The target was a subtilisin inhibitor domain-containing protein from Saccharopolyspora.

Target sequence: MAALLLTPAMANATATTSHLTLTIASKNRAEEPRTVQLRCEPTGGTHPKAAEACKTLLAAGGNFDQIGQSQTGAQCTMVLRPVIASAHGTWQGKPVHFDKEFGNSCQATSNLGTVFDF

Starting nanobody, numbered sequentially along the chain: QVQLVESGGRLVQTGGSLRLSCAASGDTSSIILMGWFRQAPGKEREFVAAILIYTDSTYYADSVAGRFTISRDNAKNTVALQMNSLKPEDTAIYYCAAVTSGSTGGRADYWGQGTQVTVSS

In silico complex, binder last:
Amino acid sequence: MAALLLTPAMANATATTSHLTLTIASKNRAEEPRTVQLRCEPTGGTHPKAAEACKTLLAAGGNFDQIGQSQTGAQCTMVLRPVIASAHGTWQGKPVHFDKEFGNSCQATSNLGTVFDF
Amino acid sequence: QVQLVESGGRLVQTGGSLRLSCAASGDTSSIILMGWFRQAPGKEREFVAAILIYTDSTYYADSVAGRFTISRDNAKNTVALQMNSLKPEDTAIYYCAAVTSGSTGGRADYWGQGTQVTVSS
């Protein structure tokens, strides 16, 4: 086997994986945080709507601030029960750190779609 | 198949400190988050603290924030709850809990049997 060009072997270990730990936690109430793992390309993890969540993130290029407004946002109550939506891990090989407070869980889902609908 | 065993509950005086421990065994590689809940007599079980296994991010109920610290031993499947400035209101059975890769909705699906903490006036 002559490797004159000496191209590196396929670097399977460098996989540009998307592997996120997603958490919704109450800021001011004694409620358990909920946490799931989401994998994309291929879809996987423990997220109950993983395929739809991956589709949403792919459309936003992995940028949570670019997921865009949901059409369901107008249906949320004005009740203040703050939650923090968090994402940590890797998106297509790049680190992700996302934390954002919302006035309630309905607003988190309205703004972030199915990504935090678990 | 995850087993959780708590230890360290006992009687302490108001203002005292106590450290609880929870050891996980079985399919521990499936664990995503470990945490503590408590239940006082006549009350519903309430969340106390949790730690994400892969990031070490921590979460606290407002009633214990600043007084309790959750931590884990990276070499062991053990989490601890350091409880300082204890009050009579902290009297409860404390349960260790785990969220695993098999959980639905990201909620805890494994529980220990509990350890009694009693804070006297």

All structures and effects described here were computed, by predicting each complex and assessing its interface, and none was measured.

The first variant put glutamate in place of the binder's Ile32 in CDR1, and tyrosine in place of both Thr100 and Arg107 in CDR3. It ranked lower than its parent, the starting design. Neither could be placed reliably on the target, so no contacts explained the difference.

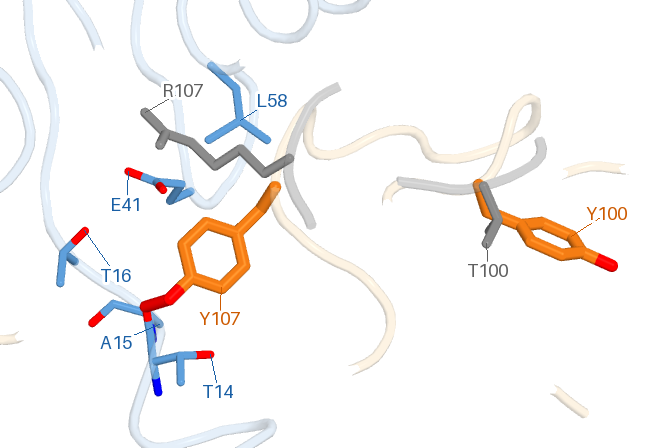
Tyrosine in place of Arg107 and Thr100 near target Thr14, Glu41 and Leu58, with the parent laid onto the variant's pose; old side chains are gray, new ones orange and target residues blue. The close-ups each come from a single predicted structure, whose polar contacts are dashed; a bond that most other predictions lack is treated as absent in the text.

Again from the starting design, lysine went in place of Ile32, tryptophan in place of Gly105 and asparagine in place of Ala108. The predicted effect was negative. The binder's position remained uncertain, leaving no structural explanation.

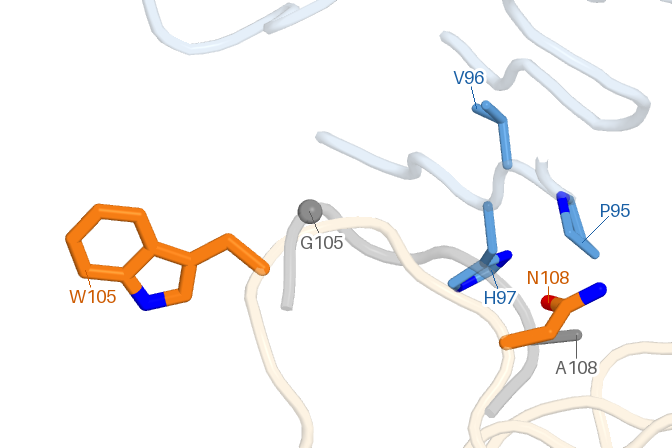
Tryptophan in place of Gly105 and asparagine in place of Ala108 near target Pro95, Val96 and His97, with the parent laid onto the variant's pose.

Proline in place of Leu33, combined in CDR2 with threonine in place of Leu52 and tyrosine in place of Thr55, was computed to be unfavorable. There was still no trustworthy interface to interpret.

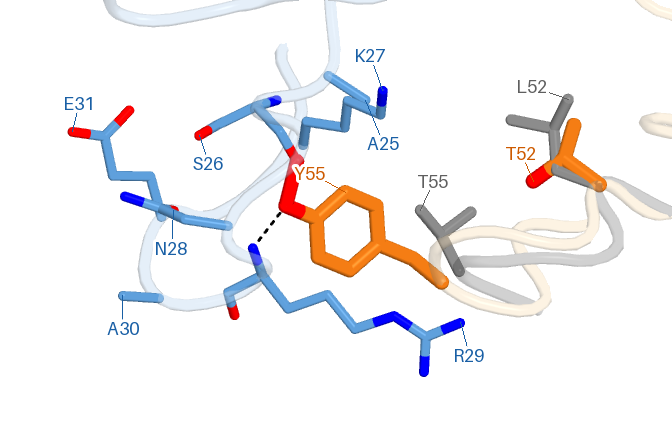
Tyrosine in place of Thr55 and threonine in place of Leu52 near target Ala25 through Glu31, with the parent overlaid on the variant's pose.

A variant with histidine in place of Leu33, leucine in place of Ser101 and aspartate in place of Gly106 ranked lower. It too lacked a settled orientation on the target, and its mutations were dropped.

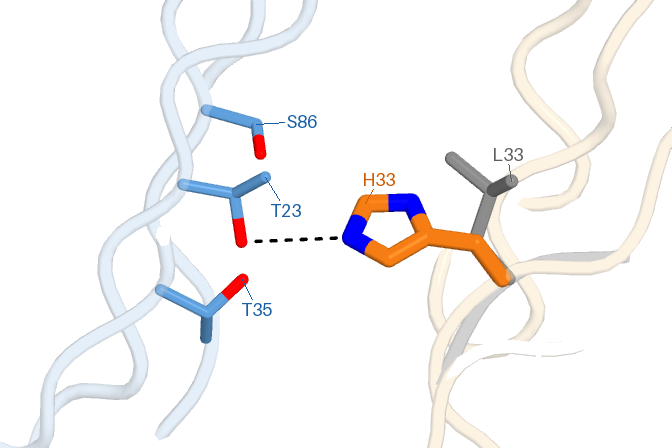
Histidine in place of Leu33 near target Thr23, Thr35 and Ser86, with the parent overlaid on the variant's pose.

With asparagine in place of both Ile32 and Thr55, and methionine in place of Ala50, the predicted effect was negative. The complex was too uncertain to show why, and the starting design remained the parent.

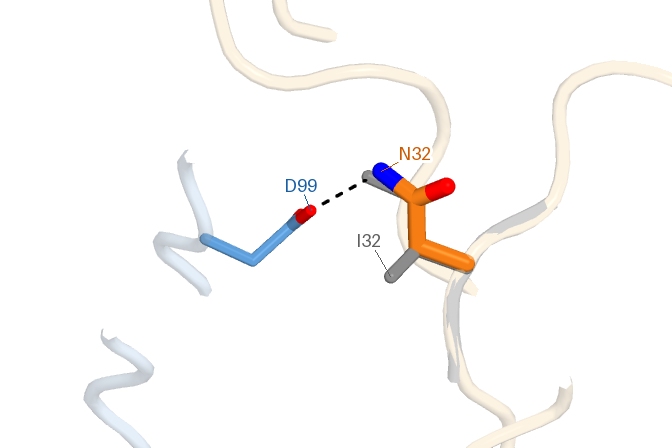
Asparagine in place of Ile32 near target Asp99, with the parent laid onto the variant's pose.

Isoleucine in place of Leu52, with threonine in place of both Ser57 and Ser101, was computed to be favorable. The nanobody now took a well-defined position, with its Ile52 against Thr35 on a target strand and its Thr101 against Thr46 in a target loop. Binder Thr57 made no consistent contact. All three new side chains branch at the beta carbon, which restricts backbone motion and may have steadied the binding surface, though none could be credited alone. This variant became the parent.

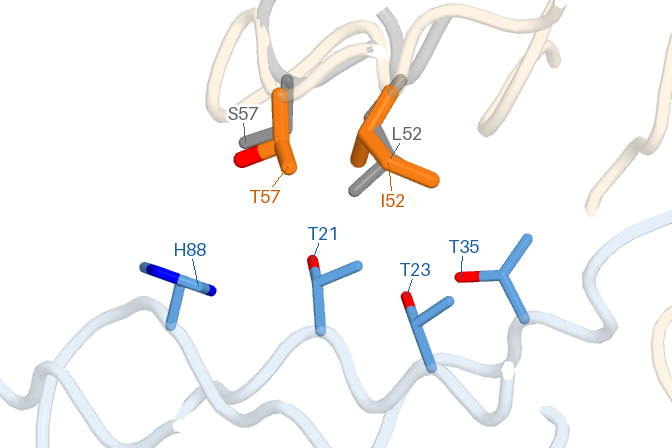
Isoleucine in place of Leu52 and threonine in place of Ser57, with target Thr21, Thr23, Thr35 and His88.

Next came phenylalanine in place of Tyr59, isoleucine in place of Thr101 and glutamate in place of Gly106. The modelled interface deteriorated sharply, and the binder's placement became unreliable. In the parent, Tyr59 had covered target Thr23, Ala25 and Pro33, Thr101 had met target Thr46, and Gly106 had formed a hydrogen bond with target Thr35, backbone to backbone. Such a close approach may leave no room for glutamate, although the other mutations could have contributed.

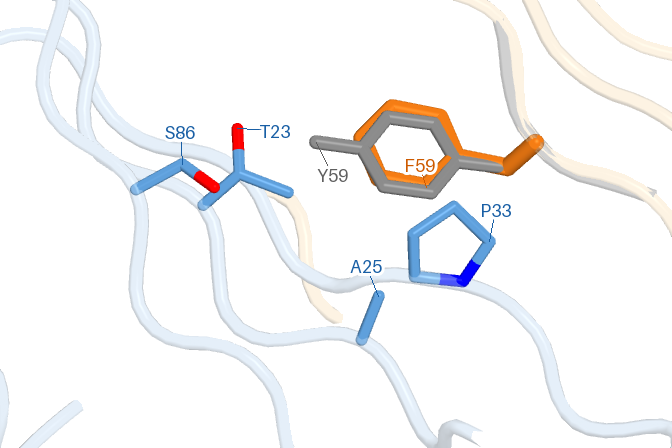
Phenylalanine in place of Tyr59 near target Thr23, Ala25 and Pro33, with the variant laid onto the parent's pose.

On the same parent, valine in place of Ile32, asparagine in place of Thr55 and arginine in place of Thr104 had a strongly negative predicted effect. Binder Ile32 had rested against target Thr35 and Gln37, and binder Thr55 against target His88, while Thr104 had no regular partner. The variant could not be positioned with confidence, so lost packing could not be told apart from a poorly tolerated arginine.

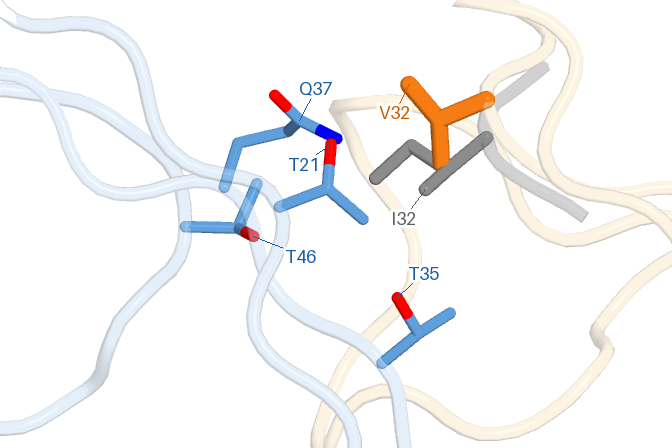
Valine in place of Ile32, with target Thr21, Thr35, Gln37 and Thr46.

Valine in place of Ile32 was then combined with proline in place of Ala50 and alanine in place of Gly106. This variant ranked far lower and had no dependable binding geometry. Binder Ala50 had sat against target Pro33, and proline, which lacks a backbone amide hydrogen, may have disturbed the binder's strand there. Even alanine's methyl group might also have crowded the backbone bond from Gly106 to target Thr35. The parent was kept.

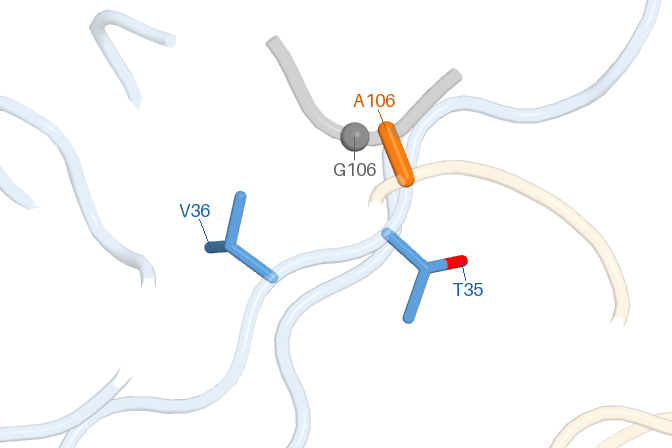
Alanine in place of Gly106, with target Thr35 and Val36.

With valine in place of Ile32 and tyrosine in place of both Gly102 and Thr104, the modelled interface improved. The shorter Val32 only grazed target Thr35 and Gln37, and Tyr102, at a previously unengaged position, just reached target Thr46. Tyr104 lay against target Pro48, a contact threonine had not made. Binder Gly105 also gained a hydrogen bond between its backbone and that of target Thr46, while binder Ala108 lost its backbone bond to target Glu32.

Aromatic rings pair well with proline, making Tyr104 a plausible but unproven source of the gain. Valine was evidently tolerable here, which pointed toward its companions as the trouble in the two preceding variants. All three mutations were carried forward.

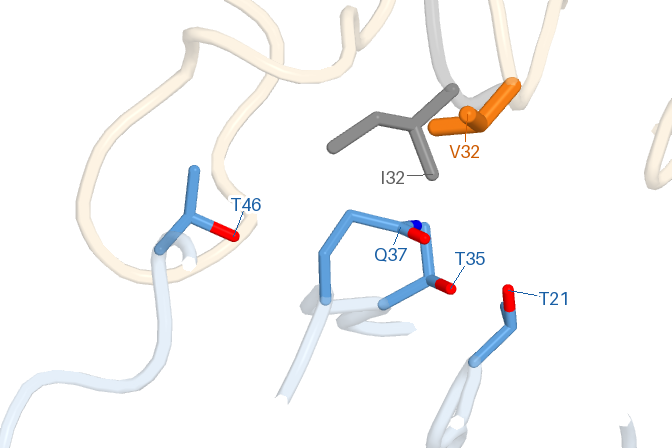
Valine in place of Ile32, shown beside target Thr21, Thr35, Gln37 and Thr46.

Tryptophan in place of Ala50, with histidine in place of both Tyr59 and Tyr102, was computed to be highly unfavorable. No reliable arrangement of the complex remained. Binder Ala50 and Tyr59 had both contacted target Pro33, so a much bulkier residue at one position and a smaller, more polar ring at the other may have spoiled that fit. Tyr102 had only its glancing contact with target Thr46 to lose.

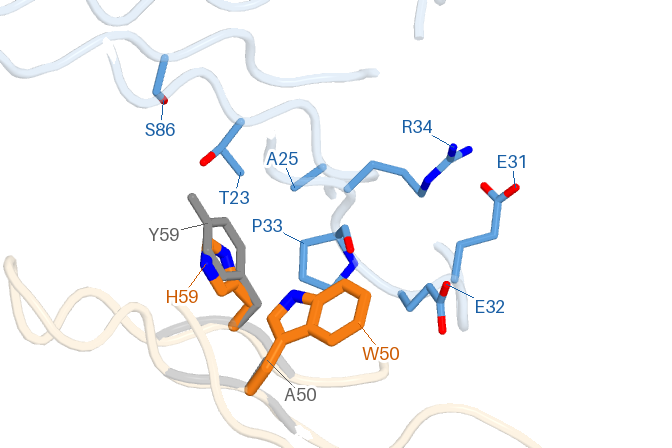
Histidine in place of Tyr59 and tryptophan in place of Ala50 near target Ala25, Glu32 and Pro33, with the variant laid onto the parent's pose.

Another variant carried asparagine in place of Leu33, phenylalanine in place of Tyr59 and lysine in place of Arg107. It ranked far higher. Where leucine had simply leaned on target Thr35, Asn33 formed a hydrogen bond, a good chemical match for a polar threonine. Phe59, lacking tyrosine's hydroxyl, stayed on target Ala25 and Pro33 but exchanged Thr23 for Arg29. Lys107, like the arginine before it, lay against target Arg34, so two positive charges remained close.

Neighboring contacts shifted too. Binder Val32 settled onto target Thr35, binder Ile52 moved from target Thr35 to Pro33, and binder Thr57 reached target Arg29. The binder's Phe47 and Thr55 let go of target Pro33 and His88, respectively. The gain may have reflected this broader repacking as much as any one mutation, and all three passed into the new parent.

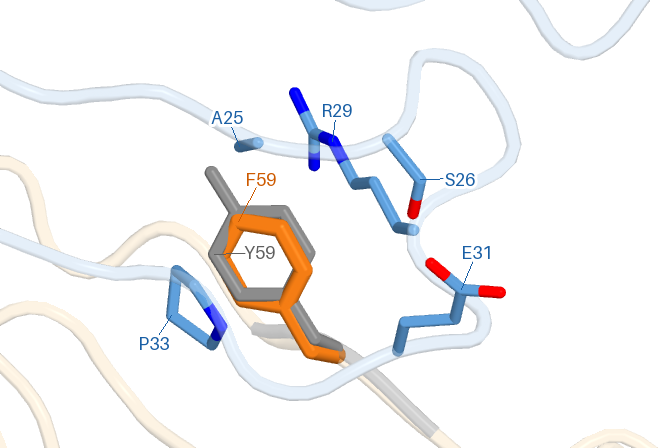
Phenylalanine in place of Tyr59 near target Ala25, Arg29 and Pro33, with the previous parent overlaid on the variant's pose.

With serine in place of Thr57, tyrosine in place of Phe59 and threonine in place of Tyr104, all starting residues, the modelled interface deteriorated greatly. Neither Ser57 nor Tyr59 held target Arg29, and Thr104 merely brushed target Thr46 instead of covering Pro48. Backbone hydrogen bonds from binder Tyr60 to target Arg29 and from binder Gly105 to target Thr46 disappeared, as did the contact of Ile52 with target Pro33. New contacts from binder Phe47, Thr55 and Asp62 to target Pro33, His88 and Asn28, respectively, did not compensate. This suggested that the hold on the two target loops mattered, and the reversions were discarded.

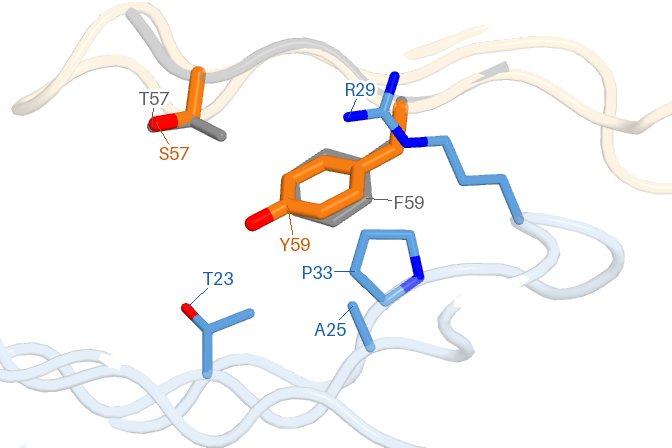
Tyrosine in place of Phe59 and serine in place of Thr57 near target Ala25, Arg29 and Pro33, with the parent laid onto the variant's pose.

Isoleucine in place of Tyr102, arginine in place of Gly106 and serine in place of Lys107 had a strongly negative predicted effect. The binder no longer had a clear position. Removing the positive charge beside target Arg34 might have been expected to help, but any benefit was outweighed, perhaps because arginine obstructed the backbone pairing with target Thr35.

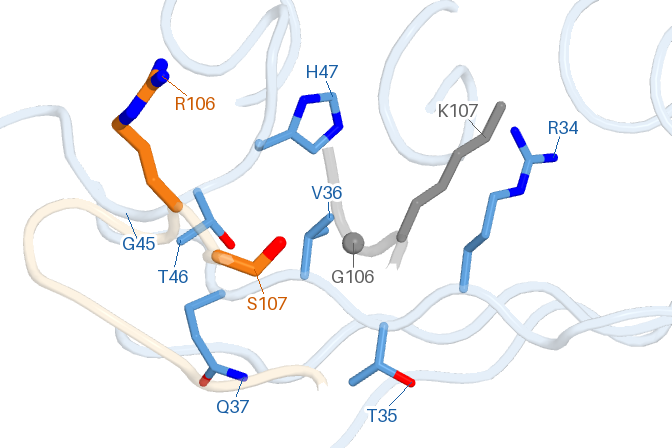
Arginine in place of Gly106 and serine in place of Lys107 near target Arg34, Thr35 and Val36, with the variant overlaid on the parent's pose.

A variant with leucine in place of Asn33, isoleucine in place of Thr101 and arginine in place of Tyr104 ranked far lower. The replaced residues had supplied a hydrogen bond to target Thr35, a contact with target Gln37 (the partner of Thr101 in this parent) and the ring against target Pro48. Losing any of these could have mattered, but the new complex was too uncertain to say which.

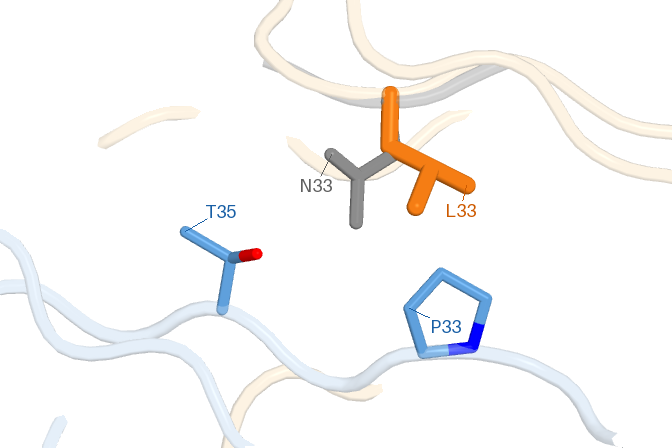
Leucine in place of Asn33 near target Pro33 and Thr35, with the variant laid onto the parent's pose.

Leucine in place of both Asn33 and Ile52, with serine in place of Thr57, was computed to be highly unfavorable. Leu33 touched target Pro33 and Thr35, but its side chain could not supply the hydrogen bond. Leu52 moved from target Pro33 to Thr23 and Thr35. Target Arg29 lost its contacts with binder residues 57 and 59 and its backbone bond with Tyr60, and binder Val32 came away from target Thr35. Binder Phe47, Thr55 and Val99 picked up target Pro33, His88 and Thr35, respectively, but this packing apparently could not replace the hydrogen bonds and the grip on Arg29.

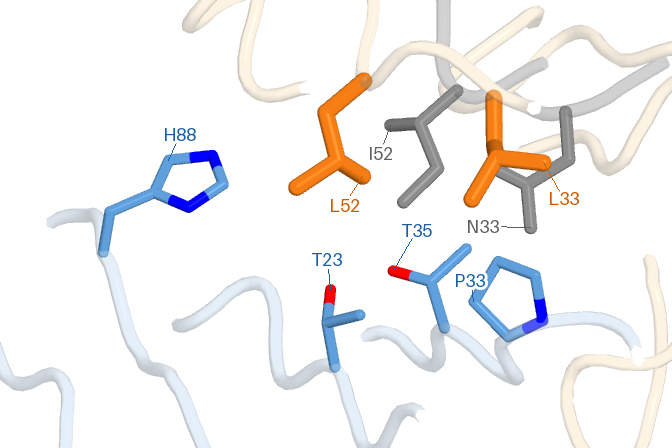
Leucine in place of Asn33 and Ile52, with target Thr23, Pro33, Thr35 and His88.

With tyrosine in place of Val32, valine in place of Ile52 and serine in place of Gly106, the modelled interface deteriorated severely, leaving no credible placement. Tyrosine may have been too large beside target Thr35, or valine too short to reach target Pro33. Serine also joined glutamate, alanine and arginine as replacements for Gly106 that accompanied a large decline, consistent with a need for glycine, although none was tested alone.

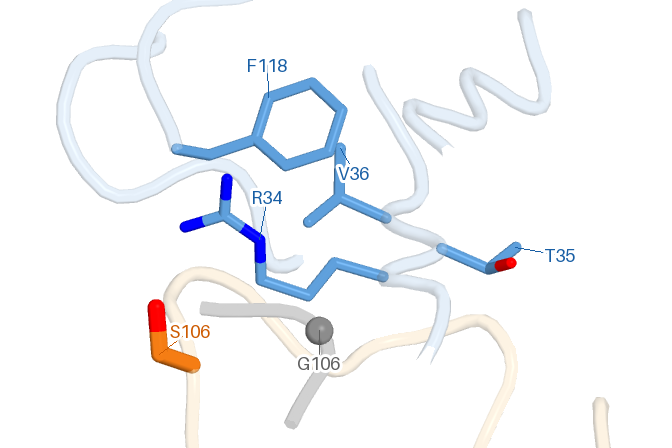
Serine in place of Gly106 near target Arg34, Thr35, Val36 and Phe118, with the variant overlaid on the parent's pose.

Aspartate in place of Phe59, leucine in place of Gly105 and proline in place of Ala108 had a strongly negative predicted effect. The binder's orientation became uncertain, and each mutation offered a possible cause. Aspartate put a charge where a ring had covered target Ala25, Arg29 and Pro33. Leucine added bulk at the backbone bond to target Thr46. Proline could not donate a backbone hydrogen bond to target Glu32, with which Ala108 was again bonded in this parent.

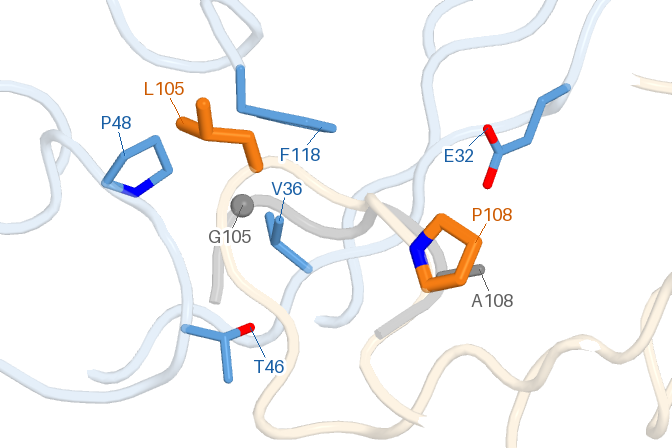
Leucine in place of Gly105 and proline in place of Ala108 near target Glu32, Thr46 and Pro48, with the variant laid onto the parent's pose.

The best design overall was therefore the parent established when Asn33, Phe59 and Lys107 joined the earlier Val32, Ile52, Thr57, Thr101, Tyr102 and Tyr104. It ranked far higher than the starting design, and its interface was predicted with confidence.

Final sequence: QVQLVESGGRLVQTGGSLRLSCAASGDTSSIVNMGWFRQAPGKEREFVAAIIIYTDTTFYADSVAGRFTISRDNAKNTVALQMNSLKPEDTAIYYCAAVTTYSYGGKADYWGQGTQVTVSS

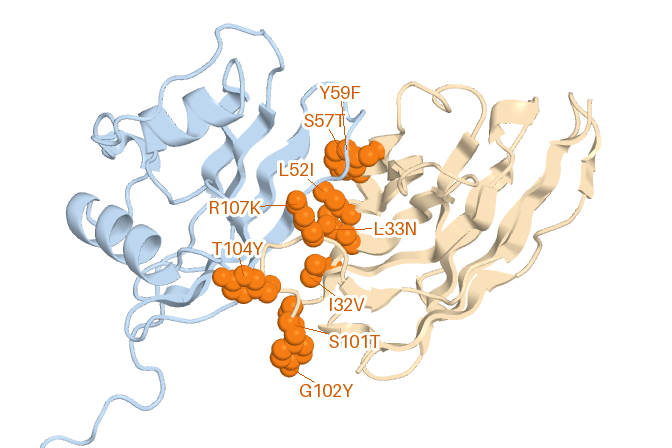
The whole final complex, with the target pale blue, the binder pale orange and the side chains that differ from the start as orange spheres.

The predictions favored a binder that paired with the target strand at Thr35 and held the nearby loops. In CDR3 this meant glycine at 105 and 106, bonded to the backbones of target Thr46 and Thr35, and an Ala108 backbone free to bond with target Glu32. Alongside these were tyrosine at 104 against target Pro48 and threonine at 101 against target Gln37. In CDR1, a compact nonpolar residue at 32 and a hydrogen-bonding asparagine at 33 suited target Thr35.

Around target Pro33, the favored binder had a small alanine at 50, a branched isoleucine at 52 and a nonpolar aromatic ring at 59. That ring, Thr57 and the Tyr60 backbone held target Arg29, while framework Phe37 met target Glu32 and framework Phe47 covered target Ala30 through Glu32. Lysine at 107 was tolerated beside target Arg34 despite the shared charge.

The predictions argued against side chains at the two glycines, bulk at 50, proline at 50 or 108, polar or charged replacements at 59, and trading the hydrogen bond at 33 for hydrophobic packing. Because mutations always came in groups, these preferences were inferences from combinations, best supported where a pattern recurred, as with binder Gly106 and the contacts to target Arg29.